Nanobody mutations against a Streptomyces YrhB family protein

The target, a YrhB family protein from Streptomyces: MIEESRARELAEEFAKGYSLEMEFAIMPRPPVRRGDIAYFGCQSATFLRTRNWRDMAVGGGPVAVNLVTGECRMLGADEAAEMEL

The starting nanobody, numbered sequentially along the chain: DVQLVESGGGLVQPGGSLRLSCAASGRDLSRHATGWFRQAPGKAREFVVAILLFDLTADAVSLEGRFTISRDNAKNTVYLQINSLRPEDTAVYYCASEIELDPGSDSDNPKVRYWGQGTLVTVSS

The predicted pose of the binder on its target:
């Protein structure tokens, strides 16, 4: 299984490349782990600096990293809420 | 049925501190943006701060870090620590759940699905 530090690197690379319009970044907080998946908080880099709600990105859900395969995906708000993240 | 119950308001001198609590039932606060608004006499209710997934916080621009939000998921409770209180902080403070933080909105404040009853904070000499 992929160690947390490596999973964070994968999530960071995924977030950085996710959108051309908005720079996404991974929150400097521990992920939530559910089975083989680690969920990393994610939001616009600007918002993470300013904490002003006007700087939030739409579609900045958690990044899910599969700890077995290394595959990443961005969660939508409904899915994140259902998983209690 | 969703219930949000605020507590901790009261009278305090300038420079003082208060901690407000918002206990929820009927809905898990950890699943949605939850936070605080306030309404001063004669003014519109305004957004103060919210806590989101992974304990990420979002504030109104003008708070200068004097307001700290936290959450205890086991108690389904959200707290607001207010420090360095100023007379202009006098307001009824409302707990809010399922706050829609839409940065593209033309509204001055986020939309809210559930409100508490409010707790009065008075800052006076």
């Amino acid at each position: 299984m992929i160690e947390e530090s490596r999973a964070r690197e994968l999530a960071e690379e995924f977030a950085k490349g996710y959108s051309l319009e908005m720079e996404f970044a991974i929150m400097p907080r521990p992920p939530v782990r559910r089975g083989d998946i680690a969920y990393f908080g994610c939001q616009s880099a600007t918002f993470l600096r300013t904490r002003n709600w006007r700087d939030m990105a739409v579609g900045g859900g958690p990044v899910a990293v599969n700890l077995v395969t290394g595959e990443c995906r961005m969660l939508g708000a409904d899915e994140a809420a259902e998983m209690e993240l | 049925d969703v219930q949000l119950v605020e507590s901790g308001g009261g009278l305090v001198q300038p420079g003082g501190s208060l901690r407000l609590s918002c206990a929820a039932s009927g809905r898990d606060l950890s699943r949605h943006a939850t936070g605080w608004f306030r309404q001063a006499p004669g003014k519109a209710r305004e957004f103060v701060v919210a806590i989101l997934l992974f304990d990420l916080t979002a504030d109104a621009v003008s708070l200068e870090g004097r307001f700290t939000i936290s959450r205890d998921n086991a108690k389904n409770t959200v707290y607001l620590q207010i420090n360095s209180l100023r007379p202009e902080d006098t307001a009824v403070y409302y707990c809010a759940s399922e706050i829609e933080l839409d940065p593209g909105s033309d509204s001055d404040n986020p939309k809210v699905r559930y409100w508490g009853q409010g707790t009065l904070v008075t800052v006076s000499s």

All structures and binding effects here are computed estimates that no experiment has tested.

What does A58D do in the binder's CDR2? Predicted binding is weaker. Alanine rests against the target's helical F47 and W53, while the aspartate variant cannot be placed reliably. A charge probably suits this aromatic surface poorly. The starting design remains the template, the best design so far, on which each step builds.

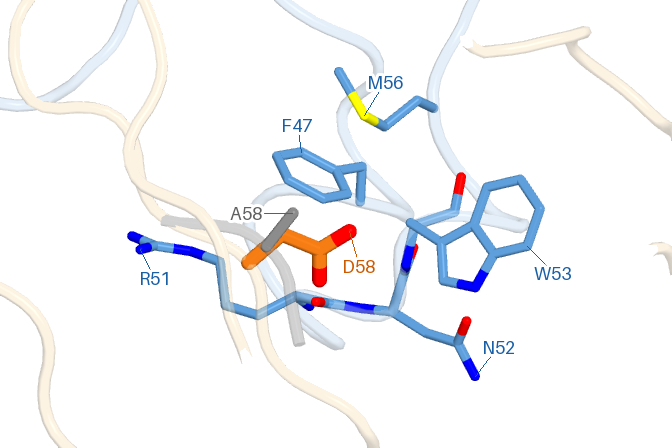
A58D overlaid on the earlier pose near target F47, W53 and M56, with the old side chain gray, the new one orange and target residues blue. Throughout, dashed lines are the polar contacts of just the one model drawn; the discussion ignores those that don't recur across predictions.

What about L53F in CDR2 with P103A in CDR3? Predicted affinity is essentially unchanged, so neither is kept. Binder position 53 trades target L85 for P62. Alanine loses proline's contacts with target R54 and V58 but stays against M56, adding a backbone hydrogen bond there. Gains and losses may balance.

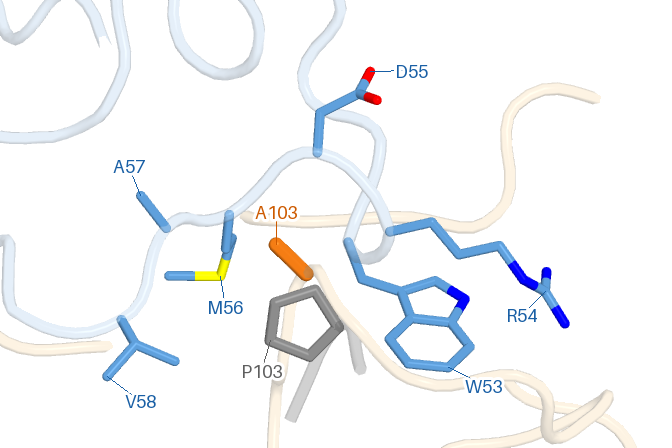
P103A with target R54, M56 and V58.

How does L52F in CDR2 fare? The modelled interaction is about as strong, and leucine stays. Either side chain lies against target M56, so the ring finds no new partner. Elsewhere, binder D59 loses its backbone hydrogen bond with target W53, and binder P103 leaves R54.

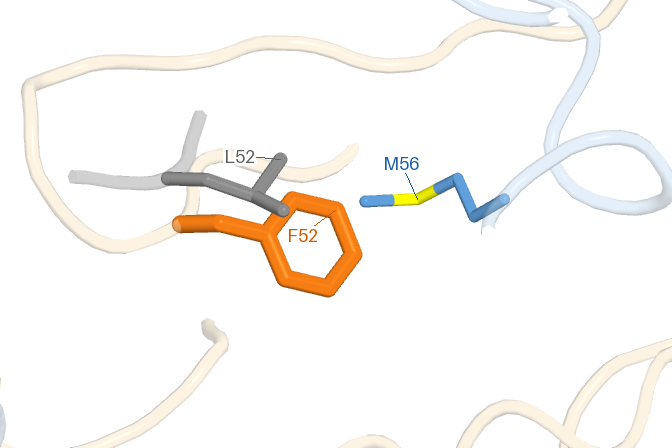
L52F beside target M56.

What if A58V in CDR2 accompanies P103L in CDR3? Predicted affinity falls. The original residues lie against target F47 and W53, and against R54, M56 and V58, respectively. The larger replacements may crowd these spots, but the variant's position is uncertain and neither mutation can be singled out.

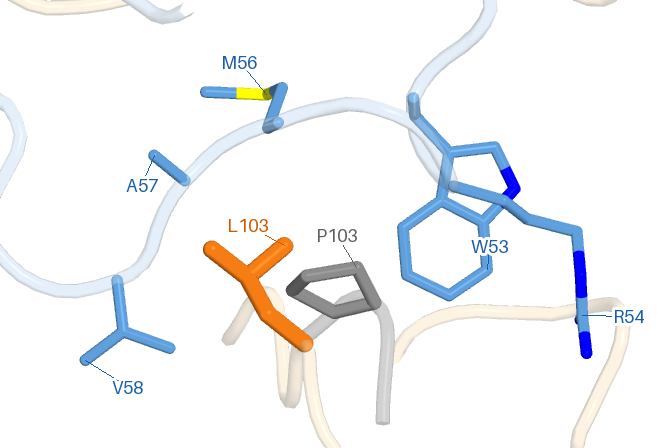
P103L near target R54, M56 and V58.

What follows from L52P in CDR2 and P110R in CDR3? The variant is a poorer predicted binder, with no dependable pose. In the template, L52 touches target M56 and P110 touches W53. Proline could distort CDR2, or arginine could replace a compact nonpolar contact with an awkward charge.

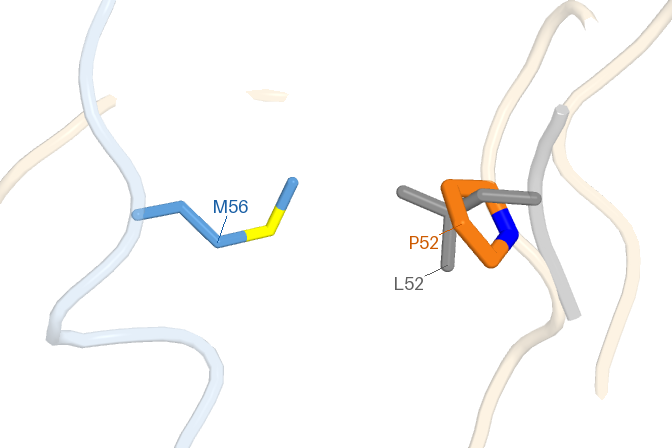
L52P superimposed on the earlier pose beside target M56.

How do L53H in CDR2 and V112A in CDR3 compare? Predicted binding is stronger, and this becomes the template. Histidine sits against the target's terminal L85, as leucine did, and binder position 112 has no consistent contact before or after. A more polar ring might suit the chain end, but the contacts do not explain the gain or assign it to either mutation.

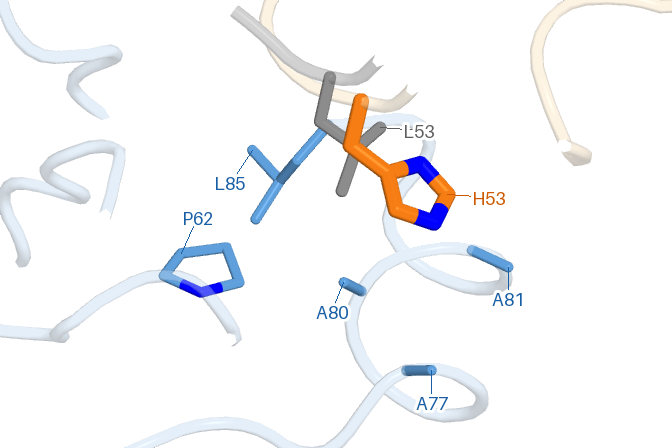
L53H near target P62, A81 and L85.

What comes of R31K in CDR1 with L101F in CDR3? Predicted affinity holds level, so the template stands. Arginine only grazes target A81, E82 and E84, whereas lysine forms a salt bridge with E84. Phenylalanine keeps leucine's partners, target W53 and M56. Binder F54 loses target L85, which may help offset the new charge pair.

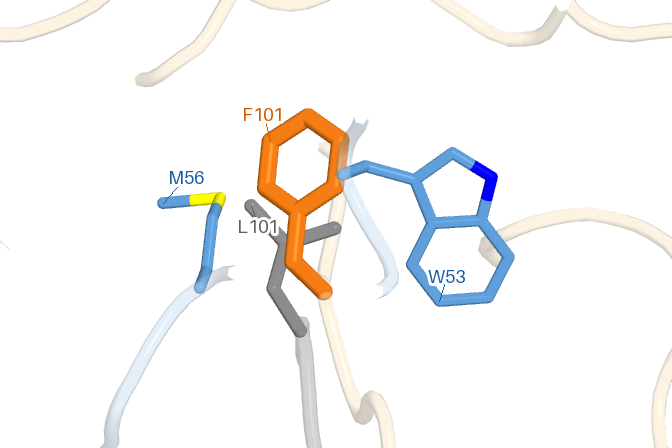
L101F with target W53 and M56.

Does D106G in CDR3 matter? Predicted binding hardly shifts, and the mutation is dropped. Neither residue makes lasting contact with the target. Binder P103 and S105 lose their backbone hydrogen bonds to target R54 while P103 gains W53, suggesting that the loop can rearrange at little cost.

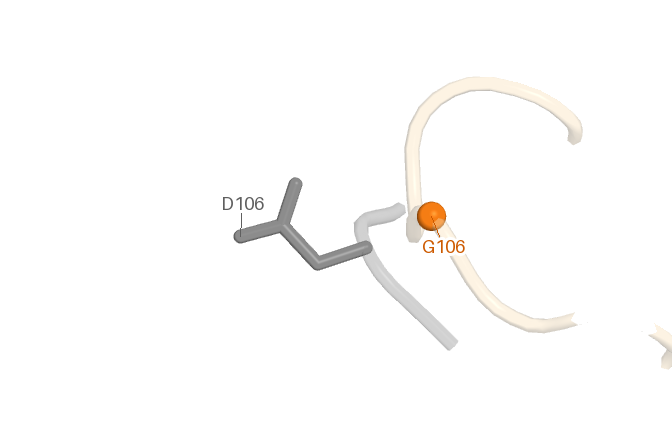
D106G, with no target residue near enough to draw.

What happens with F54L in CDR2 plus L101G and N109E in CDR3? Predicted affinity falls sharply, and no convincing pose emerges. The template's F54 nestles among target M27, V32, Y39, F40, G41, P62 and L85. Its L101 covers target W53 and M56, while N109 just brushes W53. Shrinking the hydrophobic side chains plausibly costs packing, though the added charge could contribute.

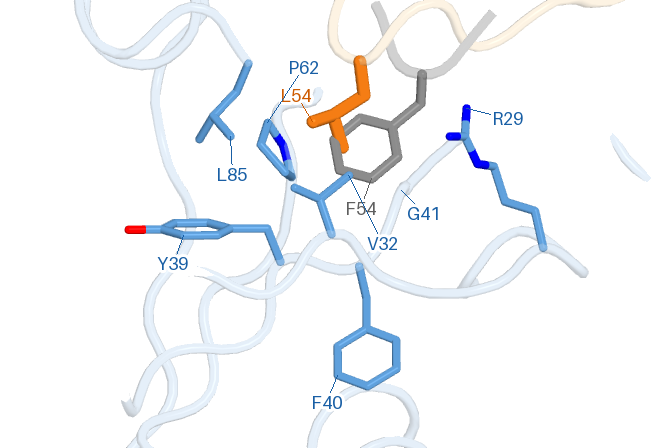
F54L among target V32, Y39, F40, P62 and L85.

What is the effect of H53Y and L56W in CDR2 with S107W in CDR3? The result is comparable by the score, and none is carried forward. Tyrosine keeps target L85, adds M27, G61 and P62, and hydrogen bonds to the C42 and G60 backbone. W56 keeps target M27 and F47, exchanging Q43 for P28, R29, L48 and R51. W107 swaps a backbone hydrogen bond to target R54 for packing on W53. Binder P103 and S105 also release R54, perhaps cancelling the benefit of broader contact.

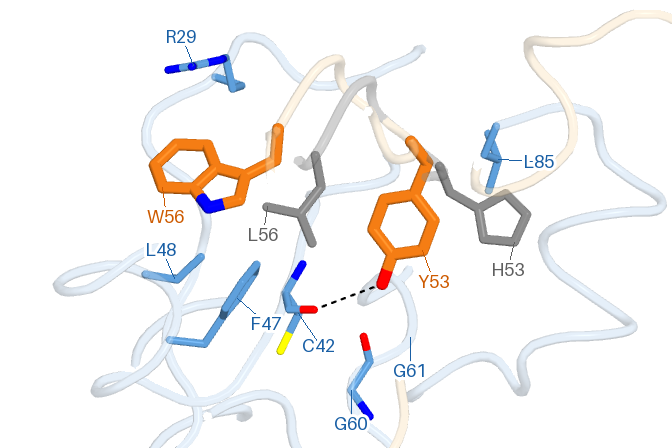
L56W and H53Y with target R29, C42, F47, L48, G60 and L85.

What does D108P do in CDR3? Predicted affinity stays much the same, as does the template. Aspartate and proline both merely skim target W53 and R54, although binder L52 gains contact with target M56. The acidic side chain seems dispensable.

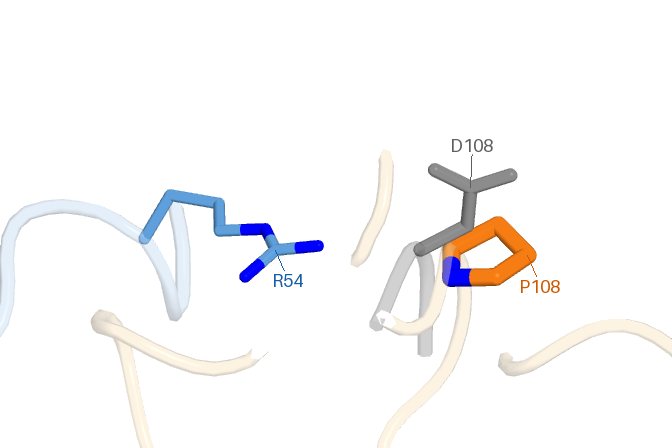
D108P beside target R54.

And R31K in CDR1, L56I in CDR2 and D108P in CDR3 together? The modelled interaction gets much stronger, making this the template. Lysine turns a glancing contact into a salt bridge with target E84. Isoleucine keeps target M27 and trades Q43 and F47 for P28, R29, L48 and R51, while proline remains peripheral to W53 and R54. Isoleucine's branched shape may fit well between the target's loop and helix. It is the only previously untried mutation, but is not isolated, so the combination may be what counts.

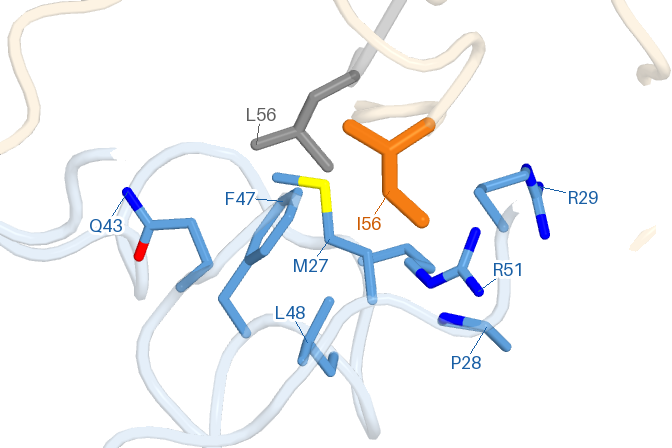
L56I among target M27, P28, R29, L48 and R51.

How do H53S and I56L in CDR2 fare with G104L in CDR3? The variant is inferior by the score. Serine hardly reaches target L85, where histidine packed. L56 regains target F47 but loses P28 and R29. L104 finds target V58 where glycine had no stable contact, apparently without making up for the CDR2 losses.

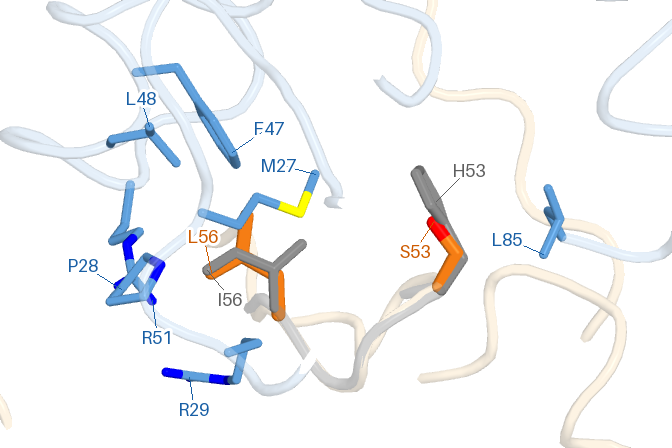
I56L and H53S with target M27, P28, R29, F47 and L85.

What about P110V alone in CDR3? Predicted affinity rises, and valine joins the template. Both residues lie against target W53, but valine allows more backbone freedom, which may let the binder settle differently. Binder H53 gains target E84, F54 regains L85 and P103 reaches W53. The gain comes although binder I56 loses target P28, and P103 and S105 lose their backbone hydrogen bonds to R54.

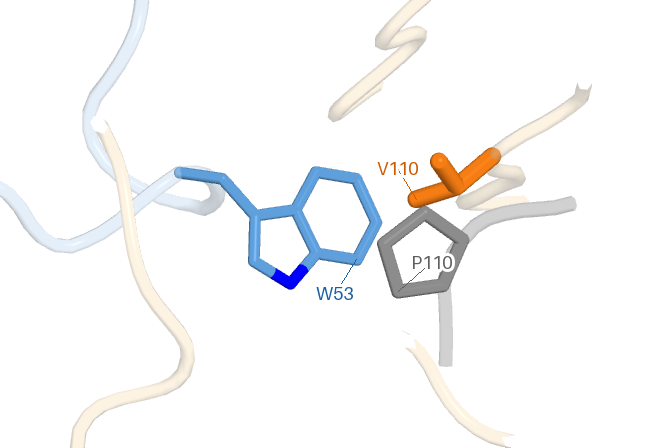
P110V beside target W53.

What does L52F in CDR2 do on this template? Predicted binding is far weaker. The ring still meets target M56, but binder H53 loses target E84, D55 loses its backbone hydrogen bond to R29, and I56 loses L48. The same mutation was neutral earlier, so the intervening changes may have left CDR2 less able to absorb extra bulk.

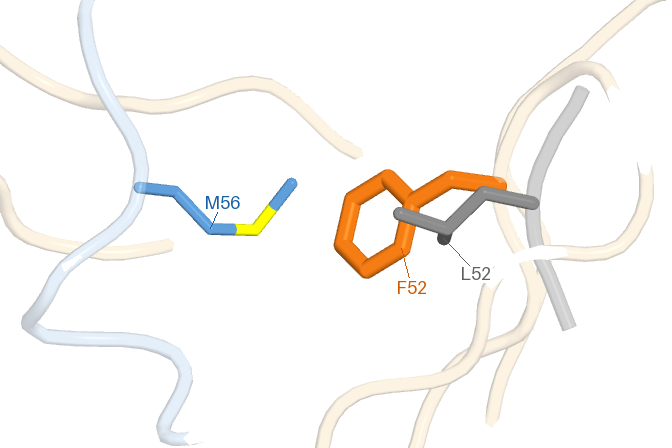
L52F with target M56.

What if L52R and F54K in CDR2 come with V110I in CDR3? The modelled interaction gets much weaker, and the binder's placement is unreliable. The template's L52 contacts target M56, F54 occupies the pocket around V32 and Y39, and V110 meets W53. Positive charges at largely nonpolar sites are the likeliest cause, though isoleucine's share is unknown.

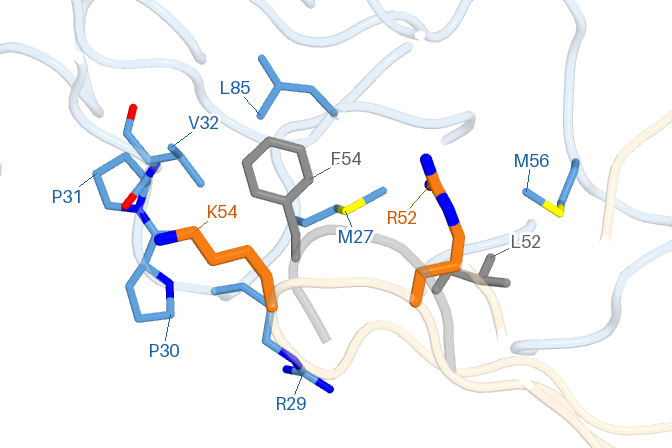
F54K and L52R overlaid on the earlier pose near target M27, V32, M56 and L85.

How does D59T in CDR2 work with L101Y and P108V in CDR3? This is a much poorer predicted binder, without a trustworthy pose. D59 had backbone hydrogen bonds with target R51 and W53, L101 touched W53 and M56, and P108 touched W53 and R54. Branched threonine might disturb the backbone pairing, or tyrosine's hydroxyl might fit badly where phenylalanine seemed tolerated. The effects cannot be separated.

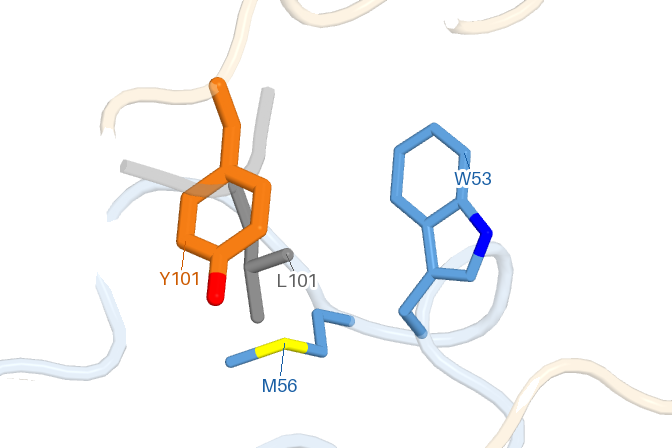
L101Y superimposed on the earlier pose near target W53 and M56.

What results from D55F, T57V and A58G in CDR2? Predicted affinity falls steeply, and the pose is again in doubt. In the template, D55 makes a backbone hydrogen bond to target R29, T57 hydrogen bonds to R51, and A58 meets F47 and W53. Valine lacks threonine's hydroxyl, glycine lacks alanine's methyl, and phenylalanine replaces a charge with bulk. Any of these could unsettle the loop.

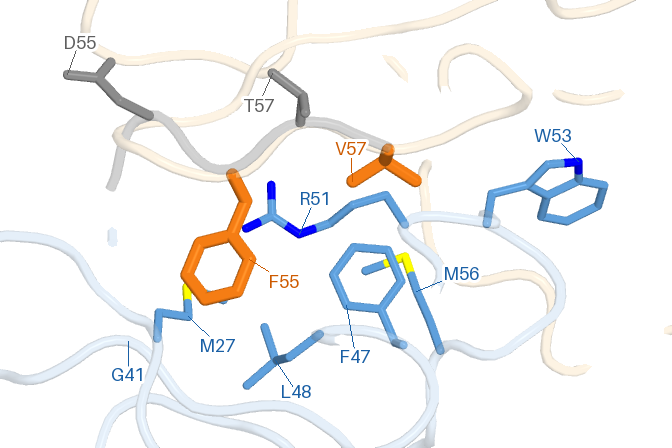
D55F and T57V overlaid on the earlier pose near target M27, F47, R51 and W53.

The best design overall carries R31K, L53H, L56I, D108P, P110V and V112A. Its modelled interface is confident, and its predicted binding is far stronger than at the start.

Its sequence: DVQLVESGGGLVQPGGSLRLSCAASGRDLSKHATGWFRQAPGKAREFVVAILHFDITADAVSLEGRFTISRDNAKNTVYLQINSLRPEDTAVYYCASEIELDPGSDSPNVKARYWGQGTLVTVSS

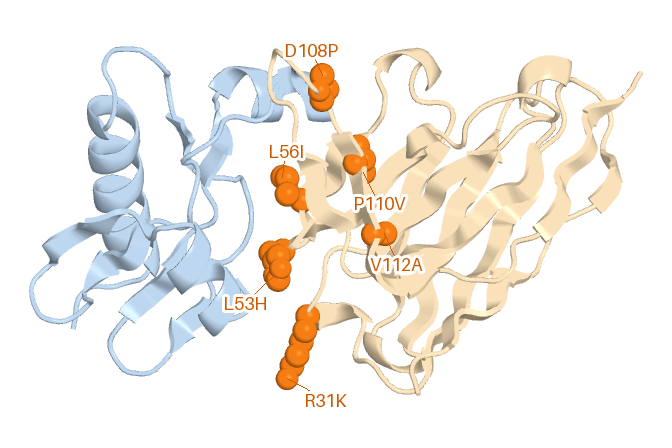
The final complex, with the target pale blue, the binder pale orange and side chains that differ from the start as orange spheres.

What does this target want from a binder? The predictions favor a hydrophobic core in CDR2: phenylalanine at 54 in the pocket lined by target M27, V32, Y39, F40, G41, P62 and L85, isoleucine at 56 against M27, R29, L48 and R51, leucine at 52 on M56, and small alanine at 58 against F47 and W53. They also favor nonpolar packing around target W53, supplied by the binder's framework F47 and by L101, P103, P108 and V110 in CDR3.

At the edges, the favored design places K31 and H53 by target E84 and keeps the hydrogen bonds of D55, T57 and D59 to target R29, R51 and W53. CDR3's backbone bonds to target R54 appear expendable. The predictions argue against charge at binder position 58, extra bulk at 52 and, from combined mutations only, shrinking 54 or 101 or putting charge at 52, 54 or 110. Additional contacts alone do not ensure stronger predicted binding.